# Designing a nanobody against a DUF3347 domain-containing protein

This site on a DUF3347 domain-containing protein poses a mixed chemical problem. It consists mostly of loops, with methionines and aromatic rings lying close to charged side chains and exposed backbone. A binder has to cover the greasy parts while leaving each polar group either a partner or access to water.

The target sequence: MNRIRMILACFLLAGASISSAQQKIQLNHDHSKMEKKQVLVEFSDENVAEAYENYAHLKNDLVGSNPGDAKKAAMMLGKALAKIEGVETALAVSTQIAETDDLQSQRKTFSQLSEAMEPIVRRSIKSGKIYKDFCPMAFNEGAYWLSSIEDIRNPYYGARMLNCGKVEEIIK

The starting nanobody: QVQLQESGGGLVQAGGSLRLSCVASGRTLSGDNNVWFRQAPGKERKFVAAIAGSRIDYAESVKGRFTISRDNAKNTVHLQMNSLKPEDTAVYYCHSGTQYSDDDYWGKGTQVTVSS

This is the structural model for those sequences.
């Protein structure tokens, strides 16, 4: 009769705490989706808008240190870029990212992709802001990336130094 | 074992100055990127200043007021903070490492409080 009561009390207390934390995270995720759905940046070329959206997904996958998802996002980016004339460098670099599972190779190549994407975005931006961010500690000489949000989310370091960087320029 | 130790924080009135130091043992700072971060209460950690190779970079909010430097003979990185403002109130952290290494070294932080 005494064997069951002690075990049940311990498990019930631990379970309740975990459920509360997961519920809070889910609510924050839903607000983030709603804010992203309210278009932050508009482009005059819809093919550039699609390319930038896949670039932003790729950036976020590298922030999360997720080379499998980064590979998929780079493949979708390449498909979008193929619809745009005069973007051969960005297309070649996105293809290189899509051909590897190595996170550090993806990140090094992503710095080249970000430089190639910048003029594409500049020519087509119609409203909103794109932040040109810089991490001085990336690859010995520093490296850039593009972001639709002002908060620093470093794609070269991920969680190791998520906030390493500064806004170098605002493109609008 | 590698240790980074910050010092030089404290309470100062607005317009005042402080000099932070980060002393390293077990690792040579001149071979690394050296960074100062700060974290205000309830905020995420933010970049302040860095030495990376020959580059020196500052957050826009501190440019012209703060100066990062390194004394290789003493294996120490400094942050000279002038014209301090209440919004500079934070815990300041020293970081050392390189991108190609899994080793990231952090100090425990030093409190800077700027009163109006």
């Amino acid at each position: 009769m005494n064997r069951i009561r002690m075990i049940l009390a311990c498990f019930l207390l631990a379970g309740a705490s975990i459920s509360s934390a997961q519920q809070k995270i889910q609510l924050n995720h839903d607000h983030s989706k709603m804010e992203k759905k309210q278009v932050l940046v508009e482009f005059s070329d819809e093919n550039v808008a699609e390319a930038y959206e896949n670039y932003a997904h790729l950036k976020n996958d590298l922030v999360g240190s997720n080379p499998g998802d980064a590979k998929k996002a780079a493949m979708m980016l390449g498909k979008a870029l193929a619809k745009i004339e005069g973007v051969e460098t960005a297309l070649a670099v996105s293809t290189q990212i899509a051909e590897t599972d190595d996170l550090q190779s993806q990140r090094k190549t992503f710095s080249q992709l970000s430089e190639a994407m910048e003029p594409i975005v500049r020519r087509s931006i119609k409203s909103g802001k794109i932040y040109k961010d810089f991490c001085p500690m990336a690859f010995n000489e520093g490296a850039y990336w593009l972001s639709s949000i002002e908060d620093i989310r470093n794609p070269y370091y991920g969680a190791r130094m998520l906030n390493c960087g500064k806004v170098e320029e605002i493109i609008k | 074992q590698v240790q980074l130790q910050e010092s030089g924080g404290g309470l100062v009135q607005a317009g005042g100055s402080l000099r932070l130091s980060c002393v390293a043992s077990g690792r040579t700072l001149s071979g690394d990127n050296n960074v100062w971060f700060r974290q205000a209460p309830g905020k995420e950690r933010k970049f302040v200043a860095a030495i990376a190779g020959s580059r020196i970079d500052y957050a826009e909010s501190v440019k012209g007021r703060f100066t990062i430097s390194r004394d290789n003979a003493k294996n120490t990185v400094h942050l000279q903070m002038n014209s301090l403002k209440p919004e500079d109130t934070a815990v300041y952290y020293c970081h050392s490492g390189t991108q190609y290494s899994d080793d990231d070294y952090w100090g425990k932080g030093t409190q800077v409080t700027v009163s109006s």

All structures and binding outcomes here are computed predictions, not assay measurements. Residues are numbered sequentially along each chain, not by an antibody scheme. Each candidate mutates the reference, meaning the best nanobody so far, and is compared with it. CDR1, CDR2 and CDR3 are the nanobody's variable loops.

1. Applied to the starting reference, Asp57Phe + Asp103Pro is predicted to strongly disfavor binding. In CDR2, Asp57 rests against target Pro136 and forms a salt bridge with target Lys166, while Asp103 in CDR3 only grazes target Arg160. Phenylalanine removes a charge and proline constrains the backbone, but no reliable pose emerges to show which matters.

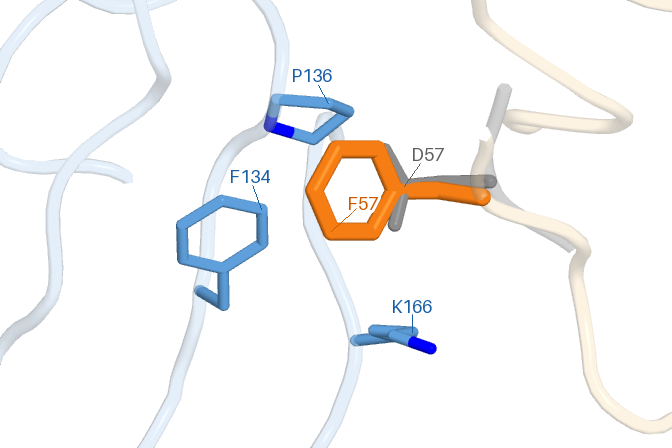
Asp57Phe, with the old side chain in gray, the new one in orange, and target Phe134, Pro136 and Lys166 in blue. In every panel, a dashed line is a polar contact in that particular model; a bond that most other predictions lack is treated as absent in the text.

2. Relative to the reference, Arg55Glu + Asp57Ser greatly weakens the modelled association. Arg55 in CDR2 lies against target Phe134 and Glu141, so a glutamate there might be repelled, and serine cannot keep Asp57's salt bridge. The candidate's placement is too uncertain to check either idea.

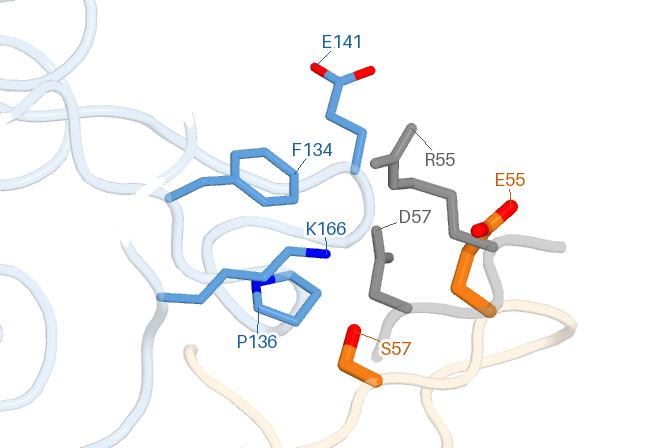
Arg55Glu + Asp57Ser beside target Phe134, Pro136, Glu141 and Lys166.

3. The Asn33Met candidate's predicted engagement with the target likely fades. Asn33 in CDR1 touches target Met137 and hydrogen-bonds to its backbone. Methionine gives up that bond and reaches target Tyr157 and Met161, while binder Val35 loses target Met137 and binder Phe37 loses target Cys164. The longer side chain may unsettle the neighboring packing.

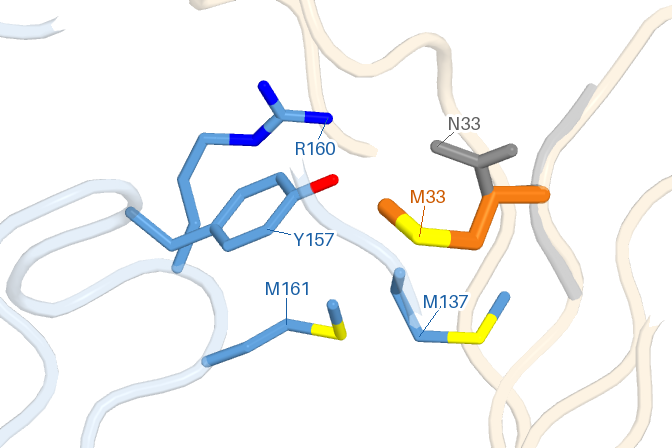
Asn33Met near target Met137, Tyr157 and Met161, with the old binder laid onto the new pose.

4. Asn33Pro + Ser101Asp probably binds better than the reference, according to the prediction. Pro33 also gives up the hydrogen bond, but sits against target Met137 and Asn140. In CDR3, Asp101 keeps serine's backbone hydrogen bond to target Arg160. Binder Ala50, His95 and Asp104 gain packing with target Pro136, Met137 and Met161, respectively. This suggests a snugger fit, though neither mutation can take sole credit. The candidate becomes the reference.

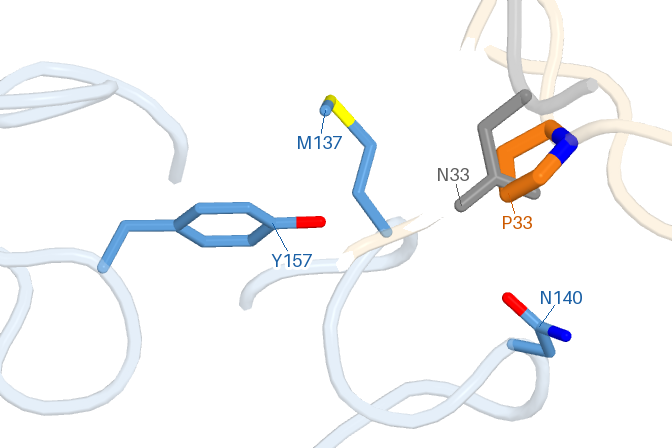
Asn33Pro with target Met137, Asn140 and Tyr157.

5. Per the model, binding after Asp57Tyr + Ala59Glu + Tyr100Leu moves upward. Tyr57 trades the salt bridge with target Lys166 for contact with target Phe134, and Glu59 in CDR2 brushes Lys166 where alanine had no steady partner. In CDR3, Leu100 settles onto target Phe139, which tyrosine only skimmed. Binder Gln99 also gains hydrogen bonds to target Gln104 and the Met137 backbone. All three mutations carry forward, their separate contributions unresolved.

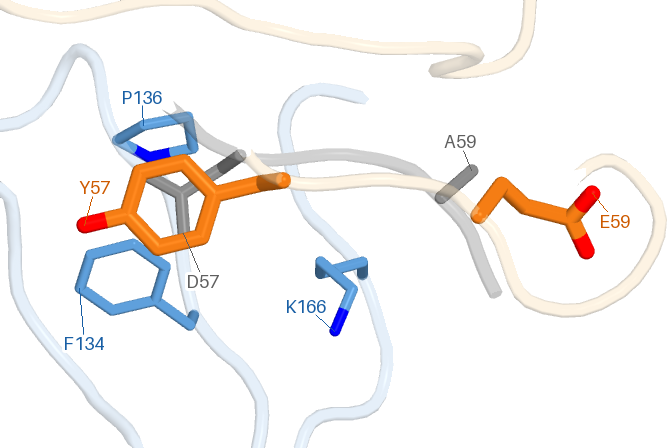
Asp57Tyr + Ala59Glu beside target Phe134, Pro136 and Lys166.

6. With Tyr58Asn + Leu100Phe, predicted binding suffers badly. Position 58 in CDR2 only grazes target Lys166 either way. Phe100 keeps contact with target Phe139 and adds Asn140, while binder Arg55 loses its hydrogen bond to the target's Glu141 backbone. These small shifts do not explain so large a drop.

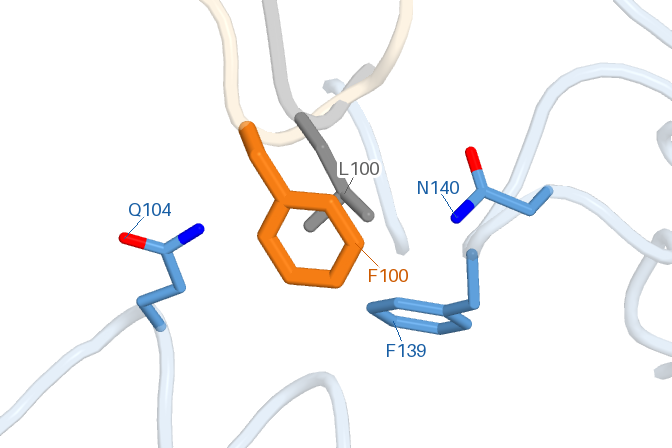
Leu100Phe with target Gln104, Phe139 and Asn140.

7. Applied to the reference, Asp104Ile is expected to strongly disfavor binding. Asp104 in CDR3 lies against target Arg160 and Met161 and forms a salt bridge with the arginine. Isoleucine keeps the packing and adds target Tyr157, but the bridge disappears, as do hydrogen bonds from binder Arg55 and Gln99. Extra hydrophobic contact seems a poor substitute for a well-placed carboxylate.

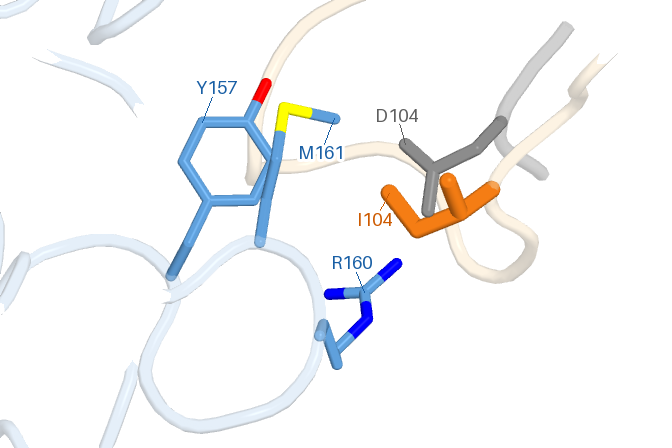
Asp104Ile beside target Tyr157, Arg160 and Met161.

8. Gly97Leu + Asp101Gln greatly weakens the computed association relative to the reference. Gly97 in CDR3 sits just within reach of target Met137 and Tyr157, and Asp101 bonds to target Arg160 through its own backbone. Leucine may not fit where glycine does, but with two changes and no dependable pose, that remains a guess.

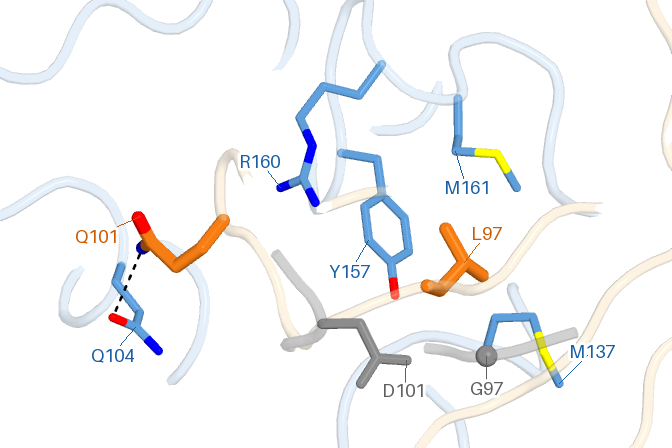
Gly97Leu + Asp101Gln among target Gln104, Met137, Tyr157, Arg160 and Met161.

9. The Asp104Arg candidate's modelled engagement likely fades sharply. The mutation replaces the partner of target Arg160 with another positive charge. Repulsion and added bulk are plausible causes, although the model cannot place this candidate reliably.

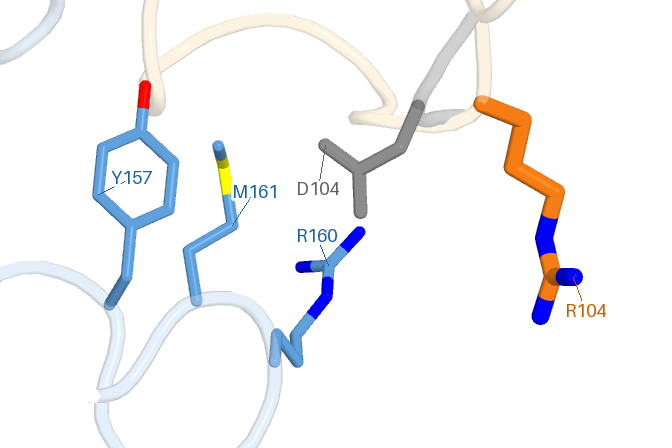
Asp104Arg with target Tyr157, Arg160 and Met161.

10. In the prediction, Tyr58Arg + Glu59Asp + Gln99His probably binds far worse than the reference. Positions 58 and 59 stay at the fringe of target Lys166. Gln99, in CDR3, packs against target Phe139 and Tyr157, hydrogen-bonds to Gln104, and uses its backbone to bond with Met137, Tyr157 and Arg160. Histidine retains only the Phe139 contact, and binder Leu100 slips off that ring. The lost network is the likeliest cause, though it is not isolated.

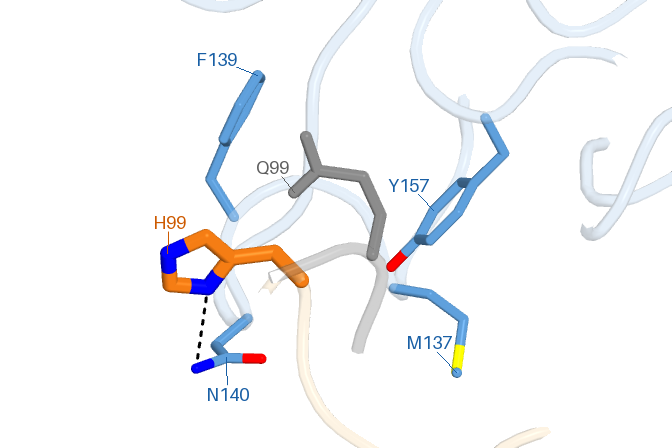
Gln99His near target Met137, Phe139 and Tyr157, with the old binder laid onto the new pose.

11. Per the model, binding after Glu59Ile moves steeply downward. Both side chains make only glancing contact with target Lys166, so the contacts do not explain the result. Glutamate may offer a longer-range attraction to the lysine.

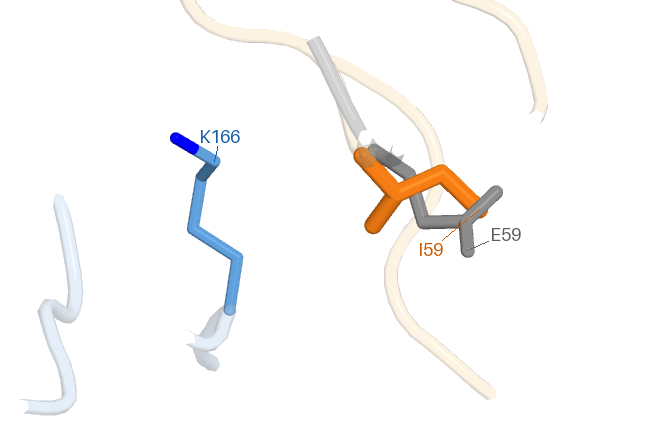
Glu59Ile beside target Lys166.

12. With Arg55Ser, computed binding suffers heavily. Arg55 leans on target Glu141 and hydrogen-bonds to its backbone, whereas serine finds no lasting contact. Binder Phe37 and Gln99 also lose links to target Met137, and binder Leu100 leaves target Phe139. Arginine's reach may therefore help seat the whole nanobody.

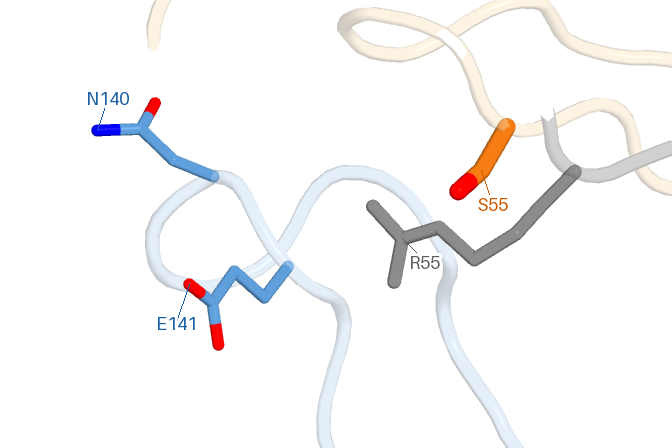
Arg55Ser with target Asn140 and Glu141.

13. Applied to the reference, Val35Leu + Tyr57Trp + Gly97Ser strongly disfavors predicted binding. Val35 in CDR1 rests on target Met137, Gly97 lies near that methionine, and Tyr57 covers target Phe134 and Pro136. Every replacement is larger, so crowding is plausible, but there is no trustworthy pose to locate it.

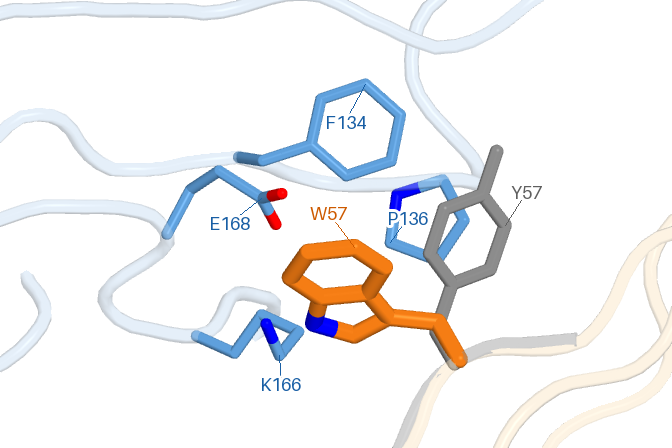
Tyr57Trp near target Phe134, Pro136, Lys166 and Glu168, with the candidate laid onto the earlier design's pose.

14. Relative to the reference, Asp104Glu greatly weakens the predicted association. Glutamate keeps the charge that pairs with target Arg160 and adds just one methylene group, yet the complex becomes uncertain. Together with the isoleucine and arginine results, this suggests that the position needs aspartate's short reach as well as its charge.

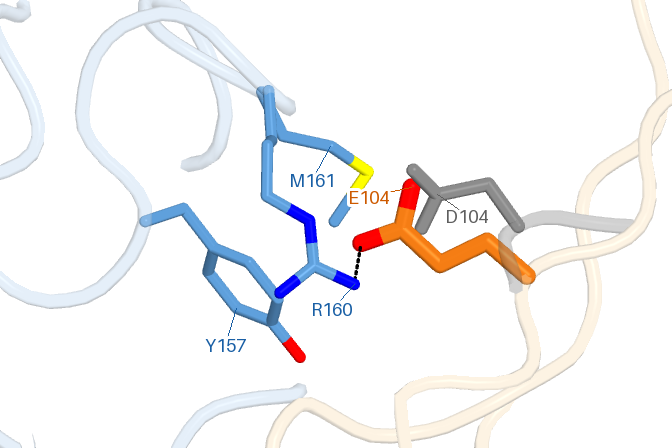
Asp104Glu beside target Tyr157, Arg160 and Met161.

15. The Ala50Ile + Thr98Met candidate's computed engagement likely falls a long way. Ala50 in CDR2 sits against target Pro136, and Thr98 in CDR3 skims target Met137, Phe139, Tyr157 and Arg160. Either spot may lack room for a bigger side chain, but the model offers no firm arrangement to inspect.

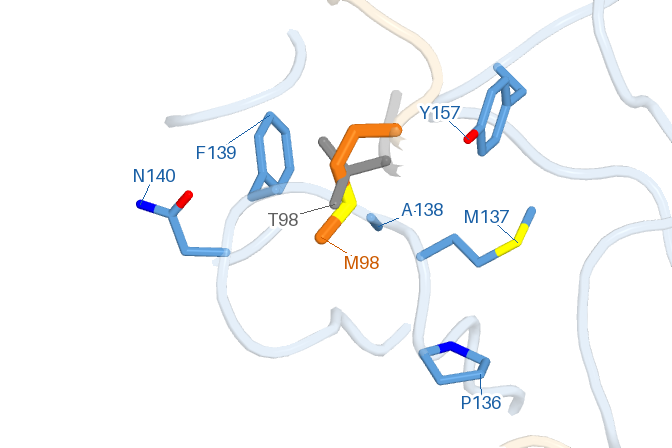
Thr98Met near target Met137, Phe139 and Tyr157, with the candidate laid onto the earlier design's pose.

16. Pro33Ala + Tyr58Gln + Gly97Asp is expected to bind far worse than the reference. It removes the proline ring resting on target Met137, alters a marginal contact with target Lys166, and introduces a charge near target Met137 and Tyr157. Burying that charge could be costly, though without a credible pose the cause stays open.

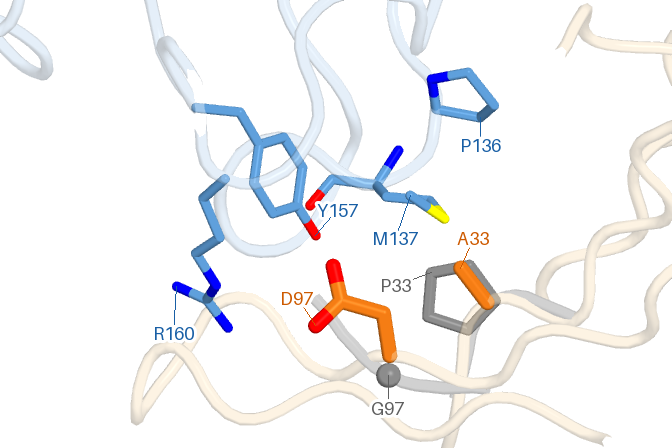
Pro33Ala + Gly97Asp near target Pro136, Met137, Tyr157 and Arg160, with the candidate laid onto the earlier design's pose.

17. Per the model, binding after Tyr57Asp moves upward. The restored aspartate leaves target Pro136, keeps contact with Phe134 and regains the Lys166 salt bridge, despite the like charge of target Glu168 nearby. Binder Arg55 gives up its bond to target Glu141 to lie on Phe134, hydrogen-bond to Tyr144 and pair with Glu168, which may offset the repulsion. This candidate becomes the reference, and it implies that the gain in candidate 5 comes from Ala59Glu, Tyr100Leu or both.

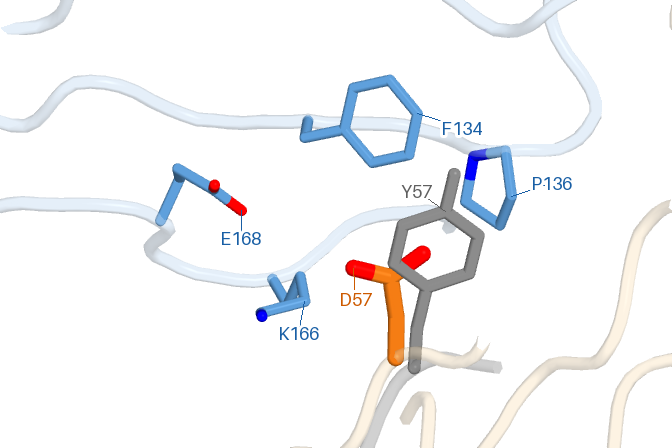
Tyr57Asp with target Phe134, Pro136, Lys166 and Glu168.

The best design overall is candidate 17, which differs from the start by Asn33Pro + Ala59Glu + Tyr100Leu + Ser101Asp. It is predicted to bind far better than the starting nanobody, and its interface is modelled with confidence.

Its sequence: QVQLQESGGGLVQAGGSLRLSCVASGRTLSGDPNVWFRQAPGKERKFVAAIAGSRIDYEESVKGRFTISRDNAKNTVHLQMNSLKPEDTAVYYCHSGTQLDDDDYWGKGTQVTVSS

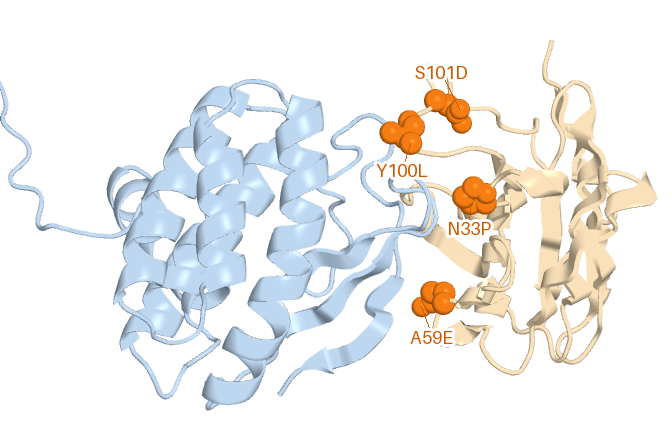
The final complex, with the target in pale blue, the binder in pale orange and the side chains that differ from the start as orange spheres.

The predictions favor a close hydrophobic fit over target Pro136, Met137 and Met161. The binder supplies it with compact Pro33, Val35 and Ala50, along with His95 and the framework aromatics Phe37, Phe47 and Trp106. Beside this patch, they favor binder Leu100 on target Phe139, and a glutamine at binder position 99, which hydrogen-bonds through both side chain and backbone.

Around that core, the predictions favor matched charges: binder Asp104 with target Arg160, binder Asp57 with target Lys166, and binder Arg55 with target Glu168. Framework Glu44 pairs with target Arg153, though no candidate tests it. Binder Glu59 is worth keeping despite its slight contact.

The clearest changes to avoid in the binder are replacing Asp104, even with glutamate, shortening Arg55 to serine, and placing isoleucine at 59 or methionine at 33. Larger side chains at 35, 50, 97 and 98 and histidine at 99 also look risky, as does replacing Tyr58, but that evidence comes only from combined mutations.